Designing a nanobody against elongation factor P

A methionine lies among the strands of this target's binding site, its flexible, oily side chain close to a valine, a threonine and a lysine. The target is listed as elongation factor P from Ruegeria, possibly just one domain of it, and the binder is a 122-residue nanobody. All structures and binding outcomes here come from computer prediction, with nothing measured.

Target sequence: MLLQRLSLIAVSTLAPLASHATSALEVDEFTVNCVSELDGSTVTLARTAGTDKGHITTPTIEGEADIYPAGESMTYVLIKDETVVTFVMNYESLKYNMMVKSTTQTHDRGTCTQS

Starting nanobody: QVQLQESGGGLVQAGGSLRLSCAASGNLAFGAFEGWYRQAPGKEREFVASIFLEDITFYADSVKGRFTISRDNAKNTVYLQMNSLKPEDTAVYYCAVDSLDVDSEEDDLAYWGQGTQVTVSS

Predicted complex (target, then binder):
């Protein structure tokens, strides 16, 4: 009885505040905040540790992204409303490059901070 | 470094078909966009079609339903199948690869082919 209540509370209601308190199924959200060197706009990325899914938020579009790690780089791909956002970041340099592609394309670059 | 070589252009009657090929030499970075653009005389270059991760495709409204982009990874080649061609499809067609390199400081990350002429006679 007590274990059932504790299970439900510890697993399903855990906010990032209690990242260490969960059971053996501990999952941390990895958050990256980035600032464009071109216009000062922001891009925010989140990833649940141990998954290939995350979330990307740009000034114009947001949604669930697929994540493709490669060495010291990470690529987020969001496909939404006939638009593809490709975001690449190097974890060592904390630089990023991003492209927003539809029938037109724009590029962005800047620097990120991990939280 | 990527080099792109287009082929398959030519003269065709309206309603006909052509298939363009773009062979890439060198290694493409993961997540590269491969695509086709065209430029008619006196006009700006315009997007035609692109492919991402082998099966995610985008088309300009003017070609949807008539053109199909595809990729053969074994040959490192992108194709543009053009059906139901119209005189307004007449242009030089360019293959392009837009590849993000996180360490690049260049504003334009695209590699371009030299172009192949497509002429559609009425």

Residues are numbered sequentially along each chain, without an antibody numbering scheme. The methionine is the target's M99. At the start, the nanobody's CDR1 loop reaches it through F33, CDR2 meets the target's V77, I79 and V84, and CDR3 runs along the target's N97. Each round makes one or more replacements in the working design, the best nanobody so far, and is judged against it.

What happens with F33A in CDR1 and S104P in CDR3? Prediction: binding is weaker, and the pair is dropped. The nanobody's F33 rests against the target's V84, M99 and K101, while S104 only grazes the target's N97. The variant has no reliable pose. Alanine may leave a gap and proline may strain the loop, but their effects cannot be separated.

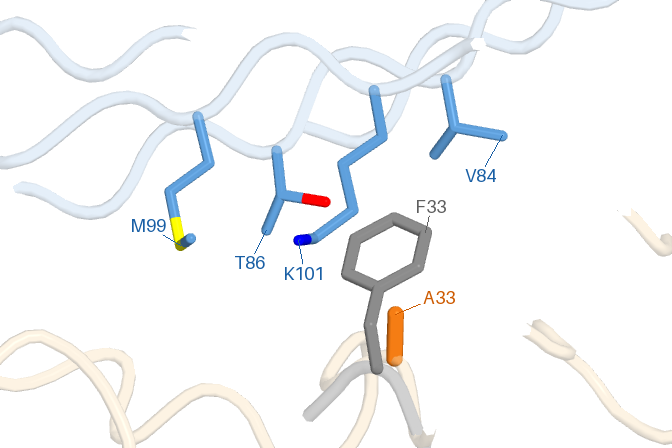
F33A beside the target's V84, T86, M99 and K101, with the old side chain gray, the new one orange and target residues blue. Here and below, any dashes link polar atoms that lie close in one sampled model; the discussion ignores those that don't recur across predictions.

How does E106S in CDR3 fare? Prediction: binding is essentially unchanged, and the starting design stays. The glutamate only brushes the target's R109, and serine makes no lasting contact. This negative charge seems to contribute little, despite the arginine nearby.

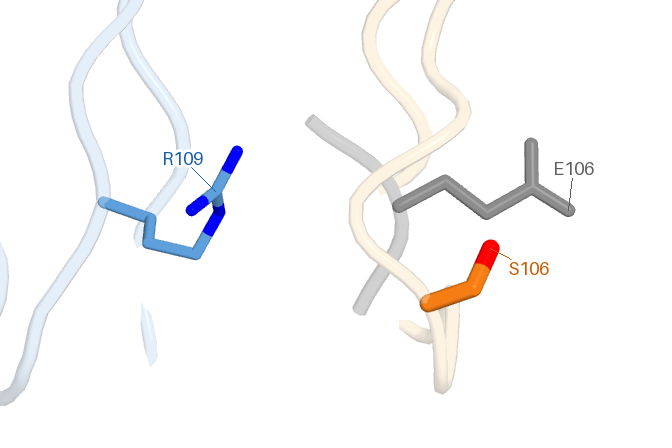
E106S near the target's R109.

What about F33L in CDR1? Prediction: the nanobody binds more tightly, and this becomes the working design. Leucine keeps the contacts with the target's M99 and K101 but gives up V84. The nanobody's F47 and F58 now also lean on that lysine, while Y37 loses its hydrogen bond to it. A smaller, still hydrophobic side chain may let its neighbors settle around the lysine's long carbon stem.

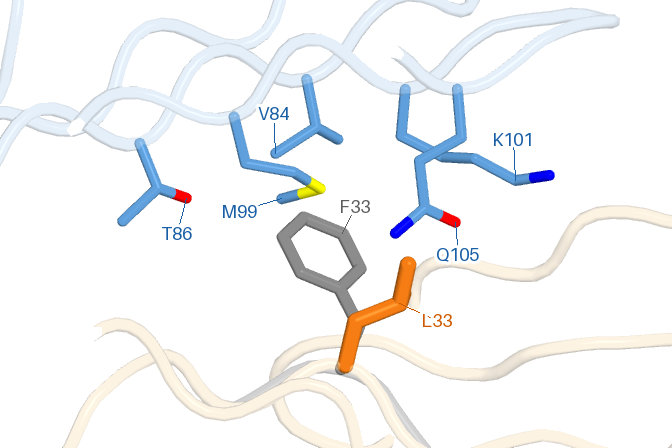
F33L with the target's V84, T86, M99, K101 and Q105.

What does L33E do at the same position? Prediction: it destabilizes the complex, so leucine stays. No trustworthy pose emerges. Glutamate might seem a natural partner for the target's K101, but it replaces a side chain that also covers M99, and burying a charge against methionine is probably costly.

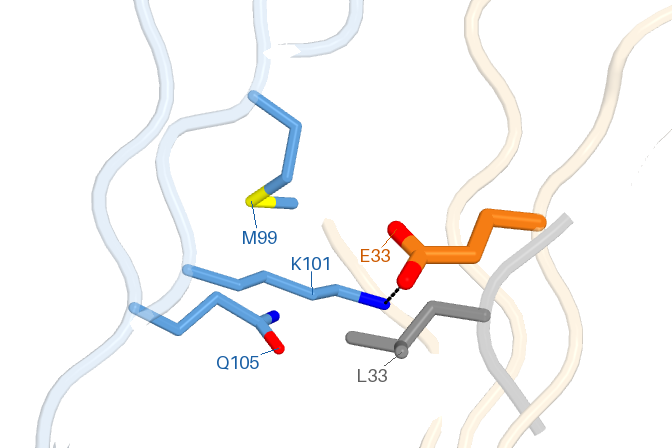
L33E with the target's M99, K101 and Q105.

How do E54V and I56V in CDR2 fare with L109Y in CDR3? Prediction: binding is stronger, and all three enter the working design. Where E54 had no regular partner, valine meets the target's Y68. V56 keeps the contact with the target's I79 and adds V84, while the nanobody's Y109, like the leucine before it, makes no consistent contact. A better hydrophobic match for CDR2 is plausible, though no single replacement can claim the gain.

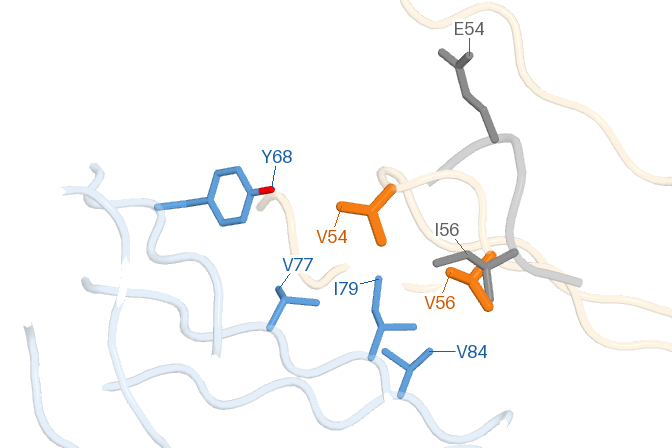
I56V and E54V with the target's Y68, V77, I79 and V84.

What comes of F52L in CDR2 with V102P in CDR3? Prediction: the pair is favorable and is carried forward. L52 touches the same target residues as the phenylalanine: V84, M99 and K101. Proline retains the target's V88, N90 and Y96, trades N97 for K95, and may stiffen the loop. Elsewhere, the nanobody's F30 moves from the target's Y68 to V88, and A32 meets the target's T86. Either replacement could be responsible.

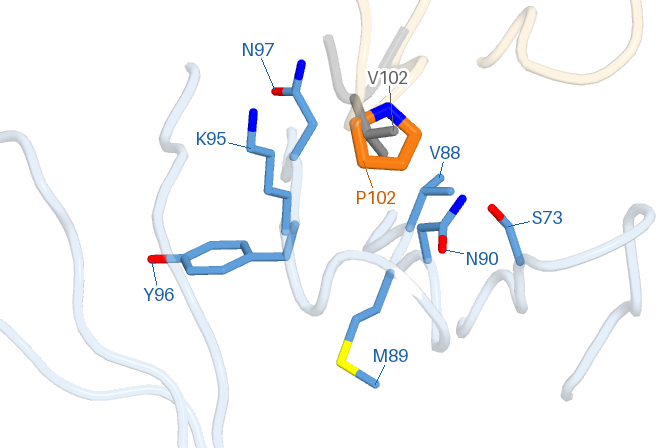
V102P with the target's V88, M89, N90, K95, Y96 and N97.

What is the effect of L100Y in CDR3? Prediction: binding is much weaker, and the replacement is discarded. The leucine nestles among the target's T86, V88, N97, M98 and M99. With tyrosine, the calculation finds no dependable arrangement of the complex. The long, flat ring and its hydroxyl probably fit poorly in a space that suits leucine.

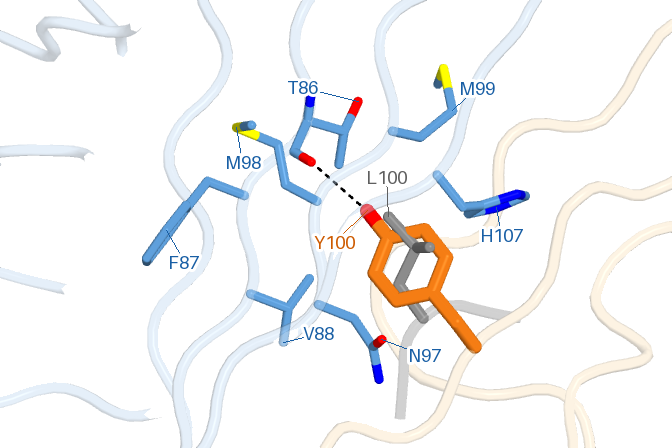
L100Y among the target's T86, V88, N97, M98 and M99.

How about D103H and Y109S, both in CDR3? Prediction: the calculation strongly disfavors them, and neither is kept. The aspartate hydrogen-bonds to the target's N90 and S93; histidine touches both, plus K95, but bonds only to S93. In the current working design, the nanobody's Y109 lies against the target's H107 and hydrogen-bonds to the target's R109, and serine does neither. Polar contacts are lost at both positions, so the blame is unresolved.

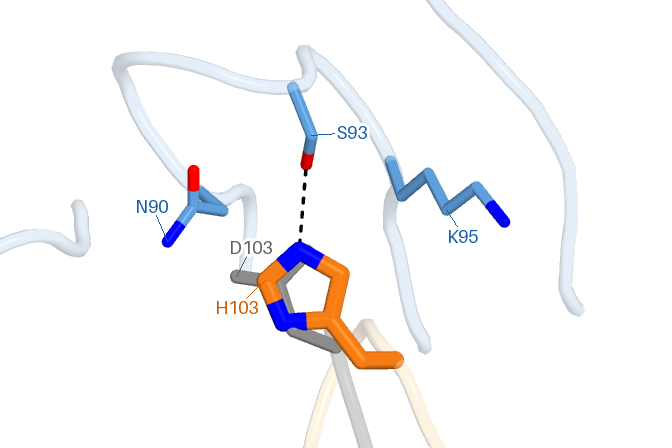
D103H with the target's N90, S93 and K95.

What follows from F30I in CDR1 with E106S and Y109F in CDR3? Prediction: the variant binds far more weakly and is set aside. Isoleucine only skims the target's S73 and V88, which F30 covers. S106 loses a backbone hydrogen bond that E106 now makes to the target's R109. The nanobody's F109 still meets the target's H107 but lacks the hydroxyl for bonding to that arginine. E106S was neutral earlier, which casts suspicion on the other two, although the background has since changed.

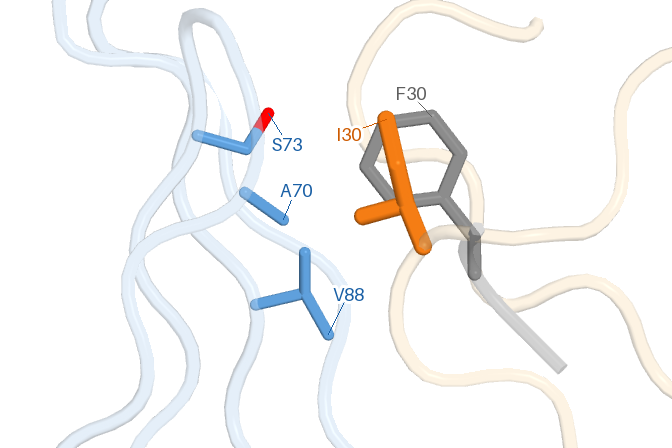
F30I with the target's A70, S73 and V88.

What does A29P in CDR1 bring? Prediction: it greatly destabilizes the complex, so alanine remains. Neither residue has a stable target contact, and direct interactions cannot explain the result. However, the nanobody's A32 leaves the target's T86, L33 leaves K101 and L52 leaves M99. Proline may bend the backbone enough to displace those neighbors.

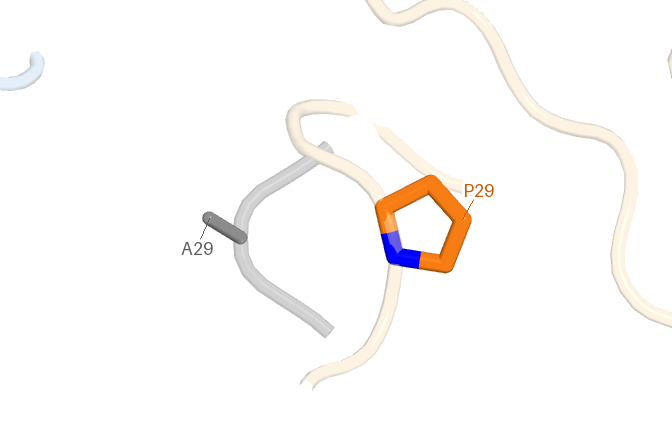
A29P, with the old binder laid onto the new pose and no target residue close enough to draw.

How does F30L in CDR1 combine with D98S and L100I in CDR3? Prediction: binding is far weaker, and the working design stands. The replacements affect F30's contact with the target's S73 and V88, D98's hydrogen bond to the target's Q105, and L100's seat beside the target's M99. The resulting pose is too uncertain to read. Isoleucine branches closer to the backbone than leucine and may fit differently, but it is not tested alone.

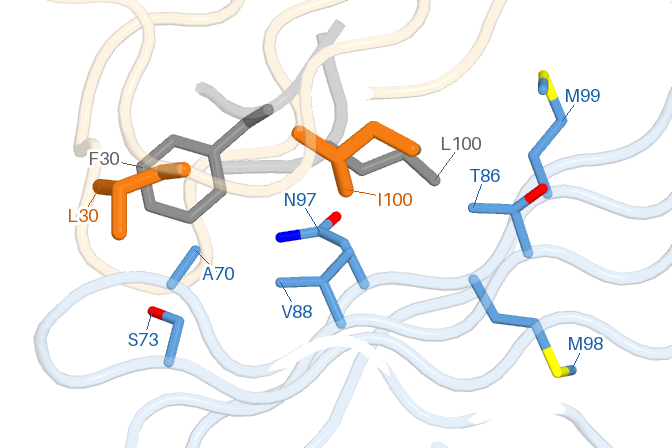
L100I and F30L with the target's S73, T86, V88, N97 and M99.

What about V54P in CDR2? Prediction: it is highly unfavorable, so valine is retained. V54 now sits against the target's V77 and I79, whereas proline holds no contact. The nanobody's F30, A32 and L33 lose contacts too. Since earlier designs tolerated a glutamate here that made no lasting contact, a distorted loop may matter as well as the lost packing.

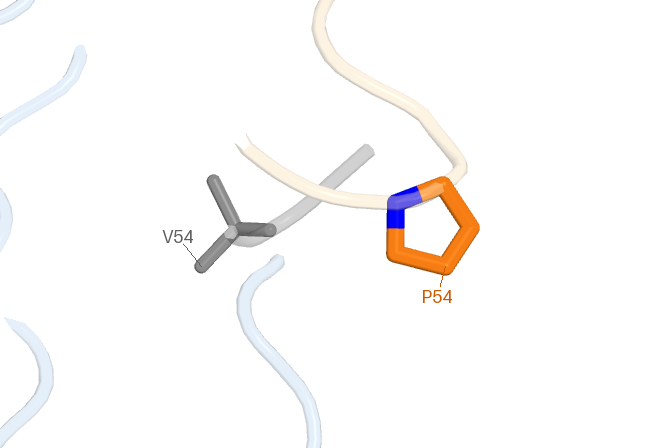
V54P, shown with the old binder superposed on the new pose and no target residue near enough to include.

How does A32L in CDR1 turn out? Prediction: the nanobody binds more weakly, and A32 stays. Alanine fits against the target's T86, yet the larger leucine makes only glancing contact. The nanobody's L33, L52 and L100 each lose a contact, suggesting that the extra bulk props the surfaces apart.

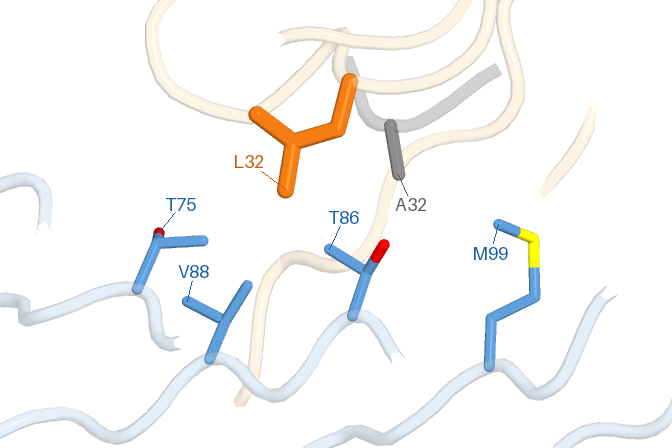
A32L with the target's T75, T86, V88 and M99.

What happens with L100R in CDR3? Prediction: the calculation heavily disfavors it, and leucine is kept. Arginine hydrogen-bonds to the target's T86 and still touches N97 and M99, but loses V88 and M98. The new bond apparently cannot repay the cost of putting a long, charged side chain on this largely nonpolar spot.

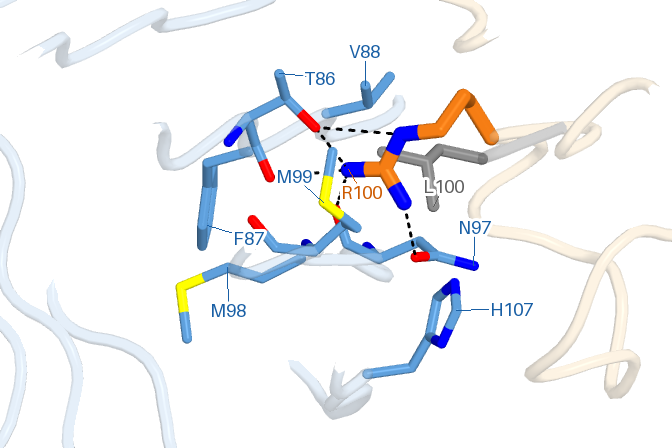
L100R among the target's T86, V88, N97, M98 and M99.

What does S50N in CDR2 do? Prediction: binding stays about level, and the replacement is not adopted. Serine just reaches the target's K101, and asparagine forms a hydrogen bond with it. That bond may merely stand in for one the lysine could make with water.

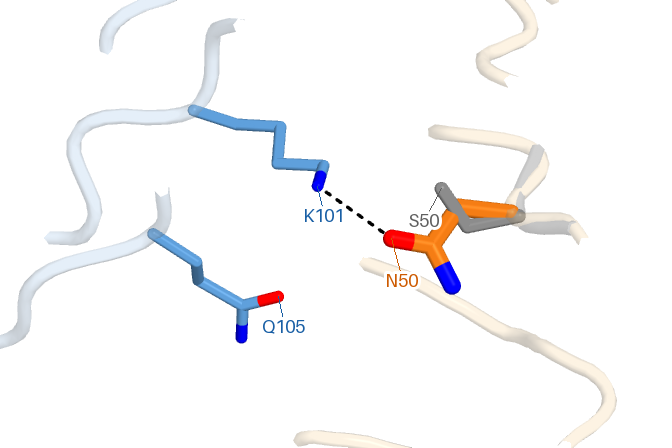
S50N with the target's K101 and Q105.

How does L33V in CDR1 fare with D98A and Y109L in CDR3? Prediction: the complex is much less stable, and all three are dropped. Valine keeps the target's M99 but no longer reaches K101. Alanine cannot make D98's hydrogen bond to the target's Q105, and leucine loses the tyrosine's contacts with the target's H107 and R109. The nanobody also shifts position, and any of these losses could contribute.

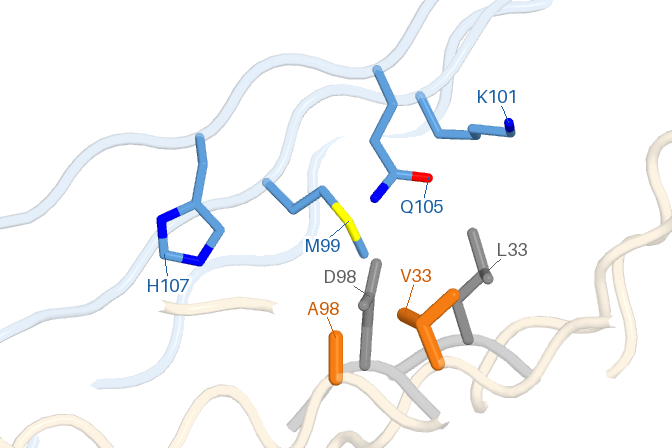
L33V and D98A with the target's M99, K101, Q105 and H107.

What results from F58W in CDR2 with L100N and D101Y in CDR3? Prediction: binding is greatly weakened, leaving the working design unchanged. Tryptophan keeps the target's K101 and exchanges S102 for V84. The nanobody's Y101 makes a backbone hydrogen bond to the target's N97, which the aspartate only grazed. N100 bonds to the backbone of the target's T86 but abandons V88, M98 and M99, and the pose moves. Losing leucine is a likely cause, given the earlier rounds, though it is not isolated here.

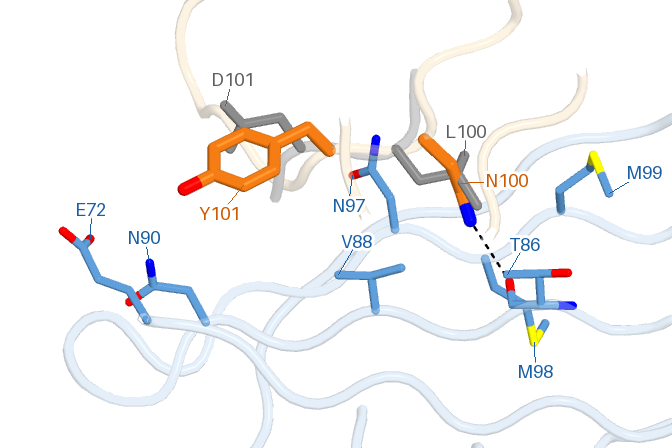
L100N and D101Y with the target's T86, V88, N90, N97 and M99.

What is the effect of A110R in CDR3? Prediction: it stabilizes the complex and joins the working design. Alanine has no persistent contact, and arginine only brushes the target's Q105. So light a touch does not explain the gain.

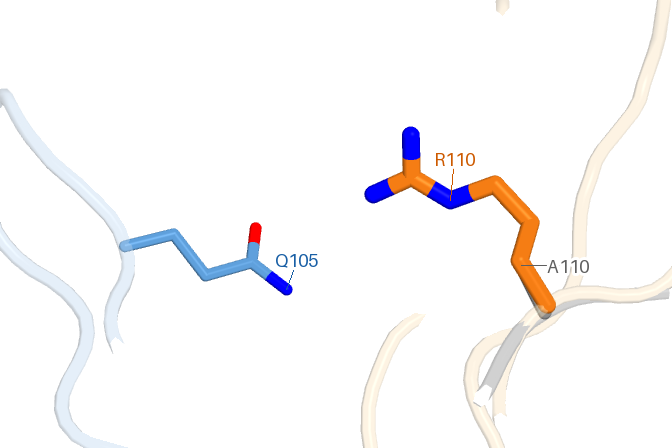
A110R near the target's Q105.

This is the best design overall, carrying F33L, F52L, E54V, I56V, V102P, L109Y and A110R. It is predicted to bind much more tightly than the starting nanobody, with a confidently modelled interface.

Final nanobody: QVQLQESGGGLVQAGGSLRLSCAASGNLAFGALEGWYRQAPGKEREFVASILLVDVTFYADSVKGRFTISRDNAKNTVYLQMNSLKPEDTAVYYCAVDSLDPDSEEDDYRYWGQGTQVTVSS

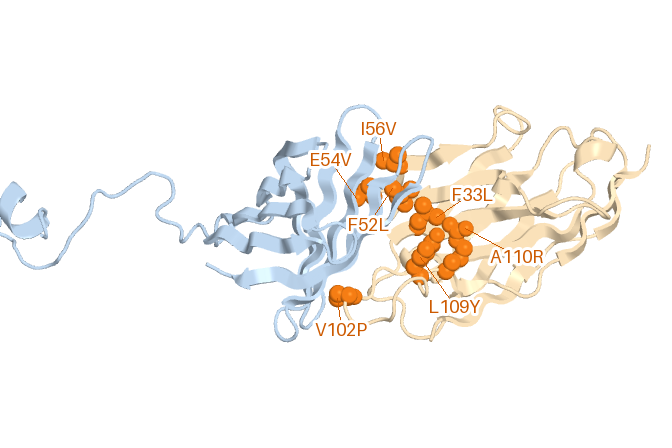
The whole final complex, with the target pale blue, the binder pale orange and side chains that differ from the start as orange spheres.

Against this target, the predictions favor moderately sized hydrophobic side chains across the strands. The clearest preferences are leucine at binder position 100, against the target's T86, V88, N97 and M99, and leucine at binder position 33, against M99 and K101. Binder position 32 does better with a small alanine than with leucine beside the target's T86. The favored design also uses L52, V54 and V56 to cover the target's V77, I79 and V84, with F30 and P102 on the target's V88, although these were tested mostly in combinations.

Around that core, the favored design keeps polar partners: D98 for the target's Q105 and D103 for its N90 and S93. The binder's Y109 lies against the target's H107. Support for these also comes from combined replacements, while arginine at binder position 110 is favored alone, for unclear reasons.

The calculations argue against glutamate at binder position 33, tyrosine or arginine at 100, and proline at 29 or 54. They also give no clear reward to the new hydrogen bond at 50, and the one at 100 comes with a large net loss, suggesting that close nonpolar fit matters more here than extra polar bonds.